Designing a minibinder for a ricin B lectin domain

How can a small helical protein grip a surface where greasy side chains lie among hydroxyls, amides and charges? It must cover the nonpolar patches without stranding polar groups away from water. That is the problem posed by this site on a ricin B lectin domain-containing protein from Polyporaceae.

Target sequence: MKTFFAVLATALTAASYVEAAIPNNTPLHINSHLDSGLALTLANNVPTAFLLVDSPGSSTPSDLSLFNLTAGEQYGQIFHDDLCITANGVTPGNALVVDTCSDDPAQLWWMAESRLTIQNADNNCITLCDEALRAVVLLEACNITIADRQEWKTFVAITRPDL

Starting binder, 66 residues: MSLAAIALRLAREFDLTDPEVGARIRAALEELAEEHGVDLSSAEGFSRIYRVAEENAEDFLARVRR

This is the structural model for those sequences.
Amino acid sequence: MKTFFAVLATALTAASYVEAAIPNNTPLHINSHLDSGLALTLANNVPTAFLLVDSPGSSTPSDLSLFNLTAGEQYGQIFHDDLCITANGVTPGNALVVDTCSDDPAQLWWMAESRLTIQNADNNCITLCDEALRAVVLLEACNITIADRQEWKTFVAITRPDL
Amino acid sequence: MSLAAIALRLAREFDLTDPEVGARIRAALEELAEEHGVDLSSAEGFSRIYRVAEENAEDFLARVRR
């Protein structure tokens, strides 16, 4: 009697999983859902650089559109090398920059496959404001009326051979 | 002027992916930090310096354009 119910309960628990998780420790391109030719990109590989959009993998001499998540789909940092995407405060209307990774809450973001936004604790979202190469991205209130500008998709980056 | 407006102006005037432009922006922030007693090596200082730049936006932009 107990053994049949235990097996059934285990099967039901497994069925409650969301789809494939965004991995940690894996280089990703983070592309606008509105325009997959626009990926989150560091303007330069130094602290203080603005976060912008550019063609994924187009930067030279290194790919400045590669990001890792420290905690996968958990609340965590989004980083390239030792540089973390950072809000200047958590208020809307600010540009986004990178800074040396630290325990600053302005470096904490939440992204998941079931939630396409990249958002902070105050419900502010990384937002595509101009659909143009090298346009800066901004922090804006998460808002369903502009959700397509606040939706991002991750792709595991494949290193281009001999390029 | 907000940091967003500053960033949008810089993006119209410069190629922000140019390492020389990035170096000029960083140098301008370092100059302001020194003048305002801001420690850029801390998270608090990093956040404060952009507020200083917002409050002194034309001076900041002039330093970048130099």
């Amino acid at each position: 009697m107990k053994t049949f119910f235990a097996v059934l309960a285990t099967a039901l628990t497994a069925a409650s999983y969301v789809e494939a998780a965004i991995p940690n420790n894996t280089p990703l391109h983070i592309n606008s859902h509105l325009d997959s030719g626009l990926a989150l990109t560091l303007a330069n590989n130094v602290p203080t650089a603005f976060l912008l959009v550019d063609s994924p993998g187009s930067s030279t001499p290194s790919d400045l559109s590669l990001f890792n998540l420290t905690a996968g789909e958990q609340y965590g940092q989004i980083f390239h090398d030792d540089l973390c995407i950072t809000a200047n405060g958590v208020t809307p209307g600010n540009a986004l920059v990178v800074d040396t990774c630290s325990d600053d809450p302005a470096q904490l973001w939440w992204m998941a496959e079931s939630r396409l936004t990249i958002q902070n604790a105050d419900n502010n979202c990384i937002t595509l404001c101009d659909e143009a190469l090298r346009a800066v991205v901004l922090l804006e209130a998460c808002n369903i009326t502009i959700a397509d500008r606040q939706e991002w998709k991750t792709f595991v980056a494949i290193t281009r051979p001999d390029l | 002027m907000s940091l967003a407006a500053i960033a949008l102006r810089l993006a119209r005037e410069f190629d922000l992916t140019d390492p020389e432009v990035g170096a000029r922006i960083r140098a301008a922030l370092e100059e302001l930090a020194e003048e305002h007693g801001v420690d850029l090596s801390s998270a608090e200082g990093f956040s404060r310096i952009y507020r200083v730049a917002e409050e002194n936006a034309e001076d900041f932009l002039a330093r970048v354009r130099r």

At the outset, the binder's first helix lies across target F50, A95 and V136, the following loop meets target L52 and R134, and helices 2 and 3 converge on target T48. All structures and outcomes here are model predictions, untested by experiment. Each variant carries binder mutations and is compared with the template, the best design so far.

What does G22P+A43F do in helices 2 and 3? It is strongly disfavored by the calculation. Binder G22 only grazes target N44 and binder A43 has no stable contact, yet the variant has no reliable binding pose. Proline may strain helix 2, or phenylalanine may crowd the interface.

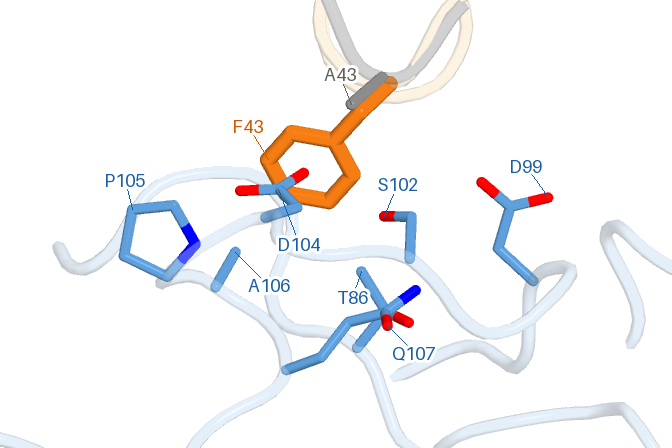
A43F on the template's pose near target D99, S102 and D104, with the old side chain gray, the new one orange and target residues blue. Each close-up shows one of several predicted models, with close polar atoms joined by dashes; the discussion ignores those that don't recur across predictions.

How does L3I+D15K+F46L fare? It comes out far behind in the prediction, with no convincing pose. In the template, binder L3 rests on target F50, N88 and A95, binder F46 covers target T48, and binder D15 forms a salt bridge with target R134. Lysine would put like charges together, a plausible but unisolated cause.

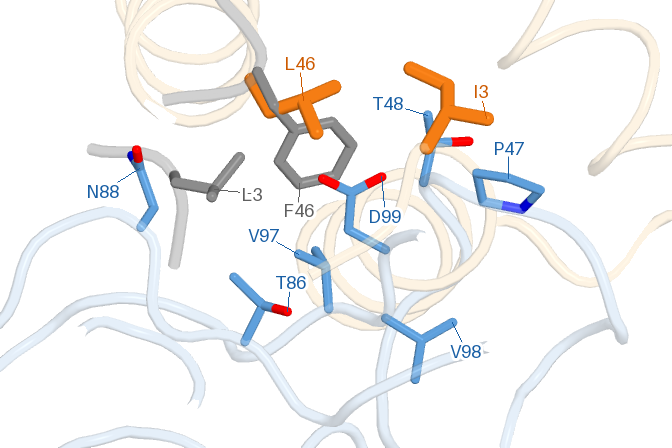
L3I and F46L on the template's pose near target T48, N88 and V97.

What about L8M+A57S, in helices 1 and 4? The pair is predicted to be beneficial and becomes the template. Flexible methionine touches target V136 more lightly than leucine did, and binder position 57 has no steady contact either way. The contacts do not explain the gain.

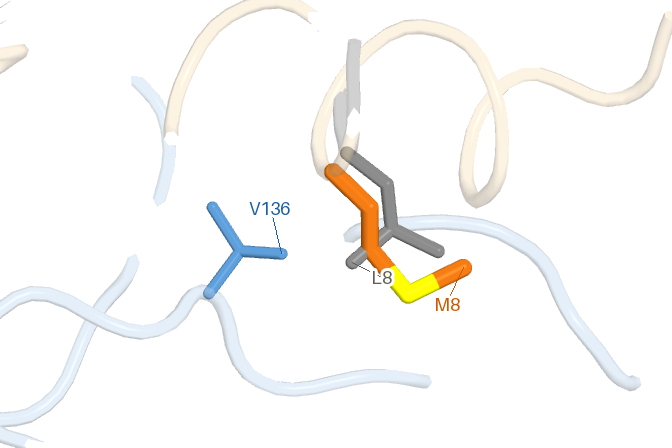
L8M beside target V136.

What follows from A7H+T17I? A large drop in affinity is expected, and the model cannot place the binder confidently. Binder A7 sits against target F50 and V136, where histidine may not fit. Binder T17 lies against target L52 and R134, and isoleucine replaces its hydroxyl with nonpolar bulk.

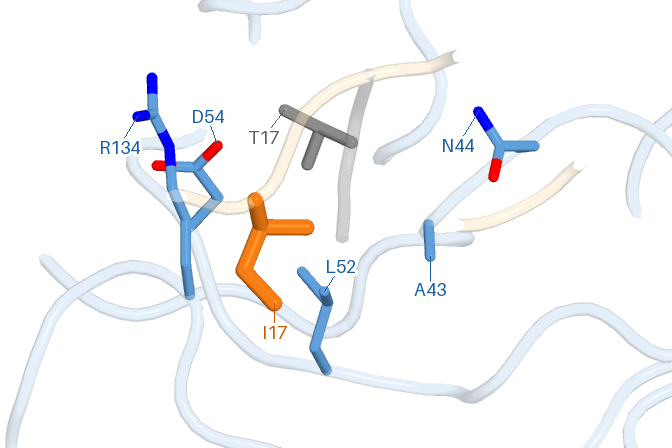
T17I on the template's pose near target L52, D54 and R134.

How does helix 1 respond to L3I+A5S? The pair is predicted to be neutral, so the template stays. Binder I3 loses leucine's hold on target F50 and A95, binder T17 leaves target L52, and the new S5 brushes target G93 and L138. Other contacts may compensate: binder L10 and L16 settle on target F50, and binder R12 pairs with target D130.

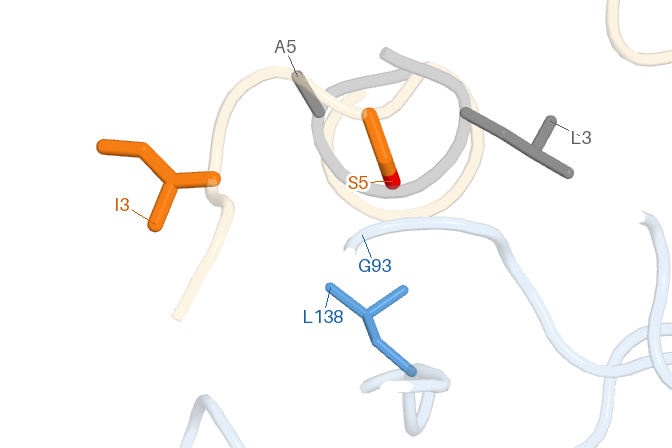
L3I and A5S near target G93 and L138, with the old binder laid onto the new pose.

What happens with M8E+L29Q? The calculation heavily disfavors it and finds no dependable pose. Binder M8 skims target V136, while binder L29 presses on target T48. Both replacements bring polar groups to nonpolar contacts, where shedding water is probably costly.

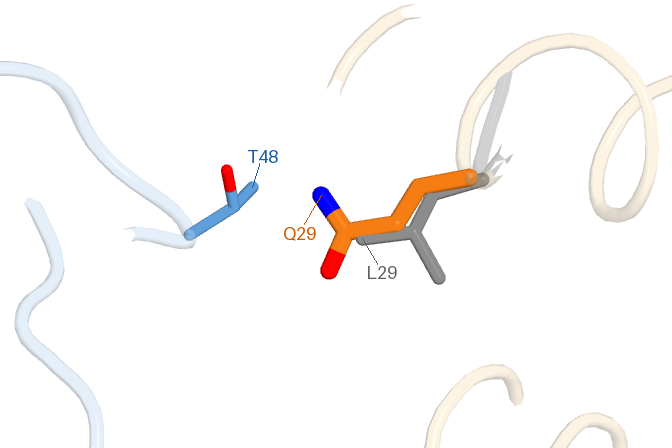
L29Q on the template's pose beside target T48.

What does L29Y do in helix 2? It is expected to enhance affinity greatly and is carried forward. Tyrosine keeps leucine's contact with target T48, offering a broader face. Binder Y50 trades its hydrogen bond to the T48 backbone for packing and a hydrogen bond with target D99. Binder A4 gains target A95, while binder F46 loses target V97. The benefit may come from this wider resettling.

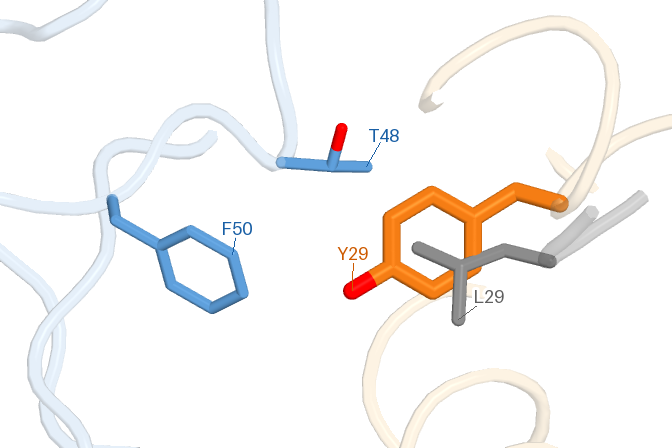
L29Y beside target T48 and F50.

How does S42R+A43P+F46Y, around the start of helix 3, compare? It comes out ahead in the prediction and becomes the template. Binder Y46 preserves phenylalanine's packing on target P47, T48 and D99 and adds a hydrogen bond to target T100. Binder positions 42 and 43 still lack steady contacts. The hydroxyl is an appealing explanation, but proline could also help by stiffening the helix's start.

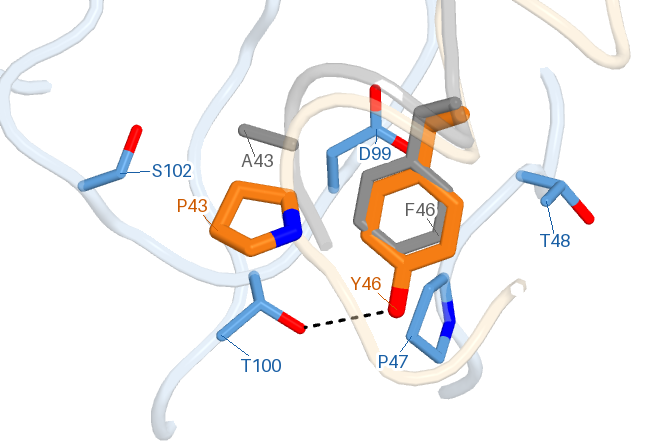
F46Y and A43P near target P47, T48, D99 and T100.

What does the charge reversal E54K do in helix 3? It is predicted to be deleterious. Binder E54 only just reaches target N88, whereas lysine hydrogen-bonds to it. The contacts leave the loss unexplained, a reminder that an extra hydrogen bond need not improve a design.

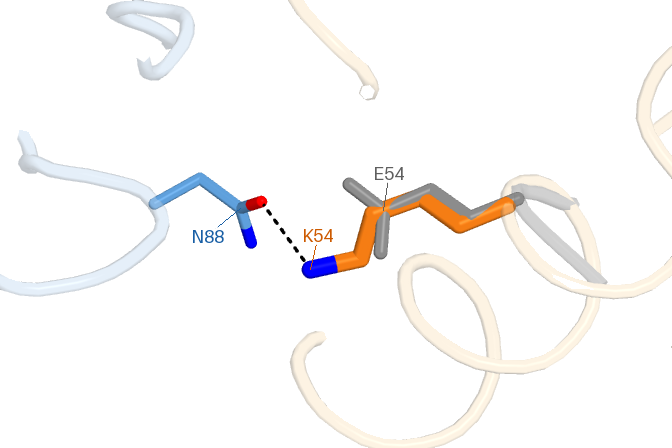
E54K beside target N88.

Where does A7E+A11V+R26T lead? It falls far behind in the prediction, without a trustworthy pose. Binder A11 lightly touches target R134 and V136, and binder R26 skims target V46. Glutamate at binder position 7 would press a charge against target F50 and V136, a likely liability, though the other mutations may contribute.

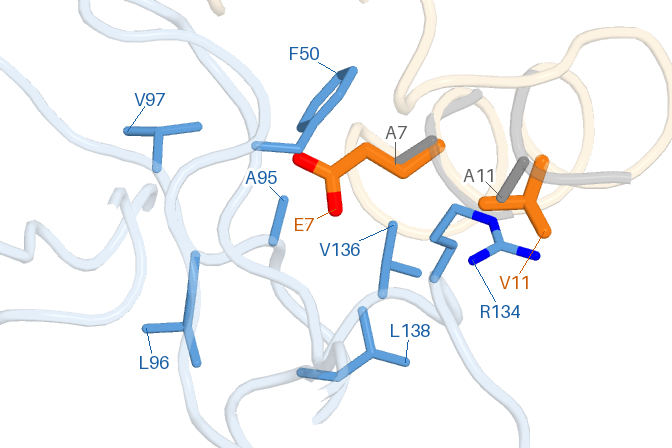
A7E and A11V on the template's pose near target F50, R134 and V136.

What is the effect of D18T, in the loop before helix 2? Affinity is expected to fall sharply, and no confident complex emerges. Binder D18 makes only a glancing contact with target N44, which hardly explains this. Aspartate often caps the start of a helix, so its role may be structural.

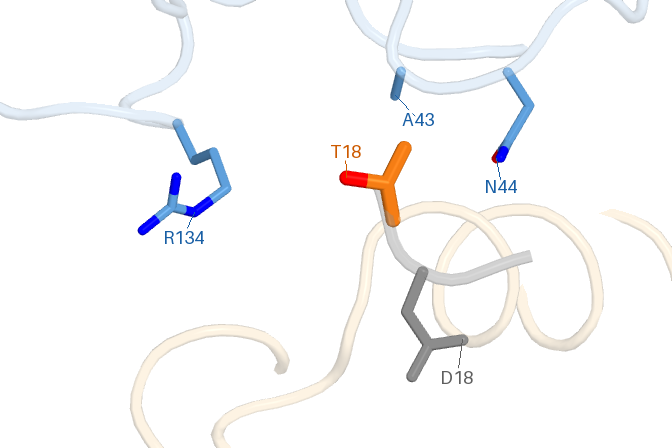
D18T on the template's pose near target A43, N44 and R134.

And F14Y+V21I, in that loop and helix 2? The prediction is essentially unchanged, and the template is kept. Neither binder position holds a contact with the target before or after, so the added hydroxyl and methylene probably matter little.

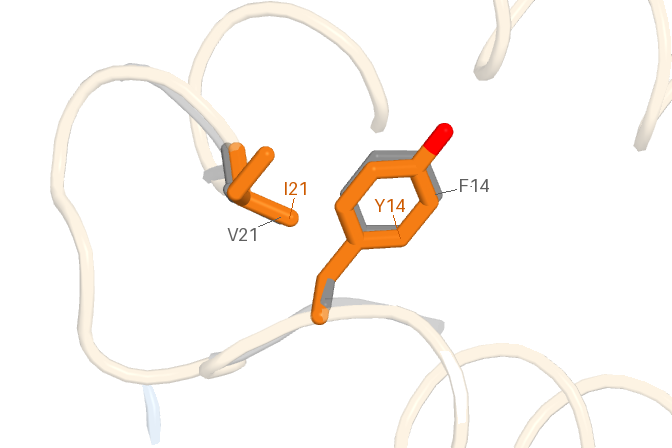
F14Y and V21I, with no target residue close enough to draw.

What does D15E+L16N+R26F bring? It is strongly disfavored by the calculation, and its placement is uncertain. Glutamate keeps the charge that pairs binder D15 with target R134 but alters its reach. Asparagine removes the greasy surface that binder L16 offers target L52, and phenylalanine replaces binder R26 at the edge of target V46. Any of these could be responsible.

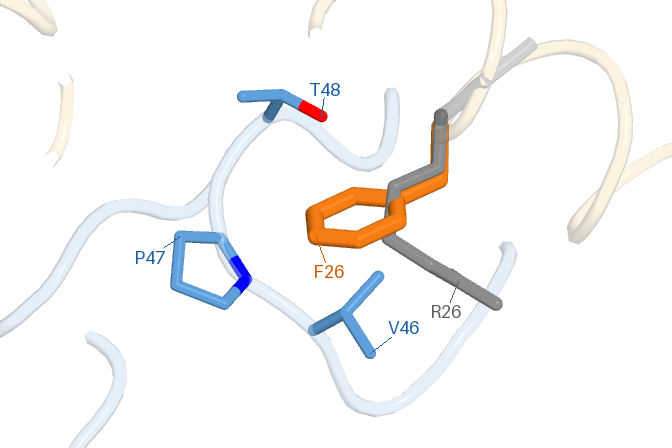
R26F on the template's pose near target V46, P47 and T48.

How does Y50V fare in helix 3? It is predicted to be highly deleterious. Binder Y50 spans target T48, N88, V97 and D99, hydrogen-bonding to the last. Valine merely brushes the first two, and binder Y46 also loses its packing on D99. Tyrosine's reach and hydroxyl appear to hold this region together.

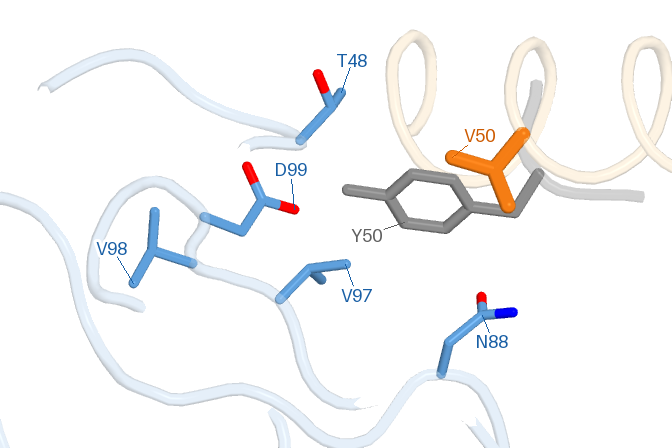
Y50V near target T48, N88, V97 and D99.

What comes of L3M+A11R+Y46D? The variant ends up far behind in the prediction. Binder M3 keeps target F50 and A95 but loses N88. Binder R11 reaches well beyond alanine, forming a salt bridge with target D130 and hydrogen bonds to the backbone of target L133 and R134. Binder D46, however, retains none of tyrosine's contacts and may be repelled by target D99. Those losses plausibly outweigh the gains.

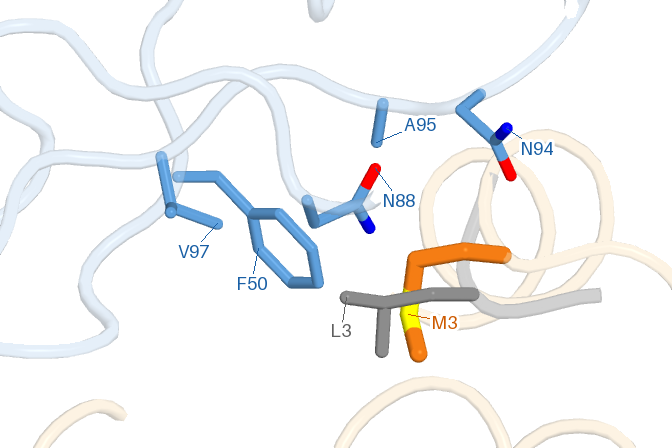
L3M near target F50, N88 and A95.

What does A4L+A7R do to helix 1? It is expected to reduce affinity severely, and no pose is well supported. Binder A4 nestles against target N94, A95 and L138, and binder A7 against target F50 and V136. Larger side chains probably wedge the helix away, though neither mutation is tested alone.

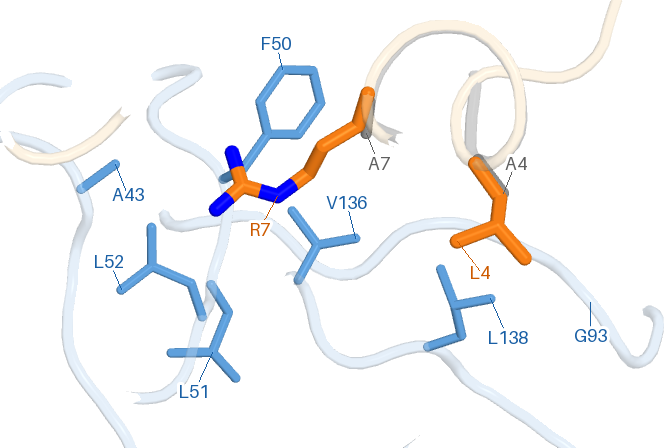
A4L and A7R on the template's pose near target F50, V136 and L138.

How does A7P+Y46K+Y50T compare? The calculation disfavors it by a wide margin. The binder shifts, with its P7 touching target F50 and A95 while its L3 loses its packing. Binder K46 only grazes target N88 and D99, and binder T50 has no steady contact. New contacts from binder M1 and S2 apparently cannot offset losing both aromatic rings and placing proline within a helix.

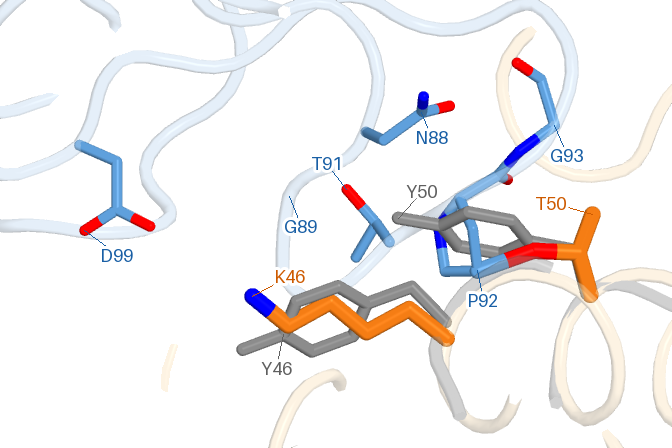
Y50T and Y46K near target N88 and D99, with the old binder laid onto the new pose.

What does L10A do in helix 1? It comes out behind in the prediction. Binder L10 has a faint contact with target F50 that alanine cannot keep. Leucine may also support the binder's own packing.

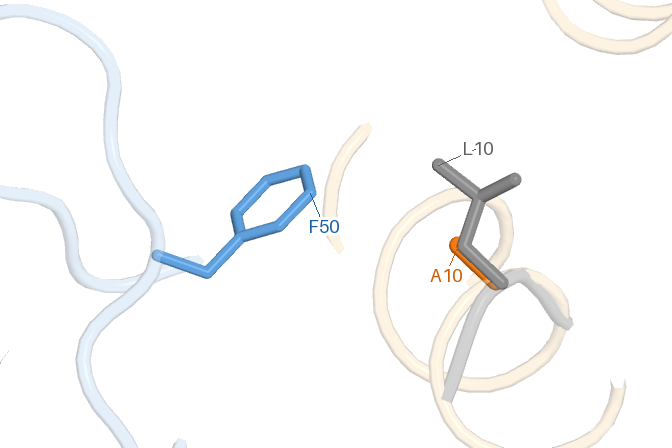
L10A beside target F50.

The best design overall carries L8M+L29Y+S42R+A43P+F46Y+A57S. It comes out far ahead of the start in the prediction, with a confidently modelled interface.

Final binder: MSLAAIAMRLAREFDLTDPEVGARIRAAYEELAEEHGVDLSRPEGYSRIYRVAEENSEDFLARVRR

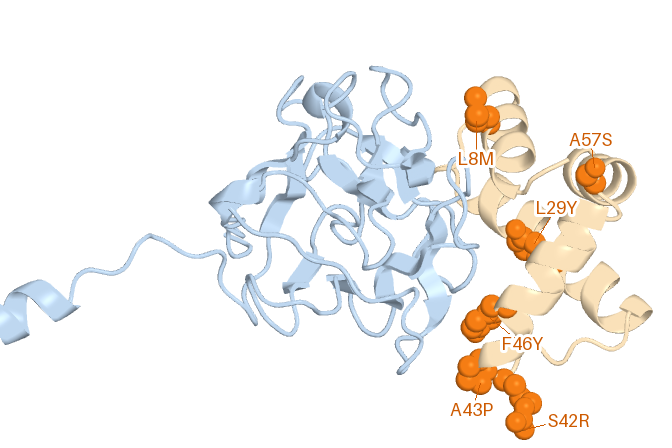
The final complex, with the target pale blue, the binder pale orange and side chains that differ from the start as orange spheres.

For this target, the predictions favor three binder tyrosines around target T48: Y29 for packing, and Y46 and Y50 for packing plus hydrogen bonds to target T100 and D99. Single mutations support Y29 and Y50 most directly. The favored design also keeps small alanines at binder positions 4 and 7, near target A95, F50 and V136, flanked by leucines at 3 and 10, although position 3 shows some tolerance. Its loop offers acidic D15 to target R134, nonpolar L16 to target L52 and compact T17 to both, with support for each coming only from combined mutations. The predictions argue against bulk or charge at binder position 7, removing the rings at 46 and 50, and assuming that lightly touching residues such as binder D18 and E54 are free to change.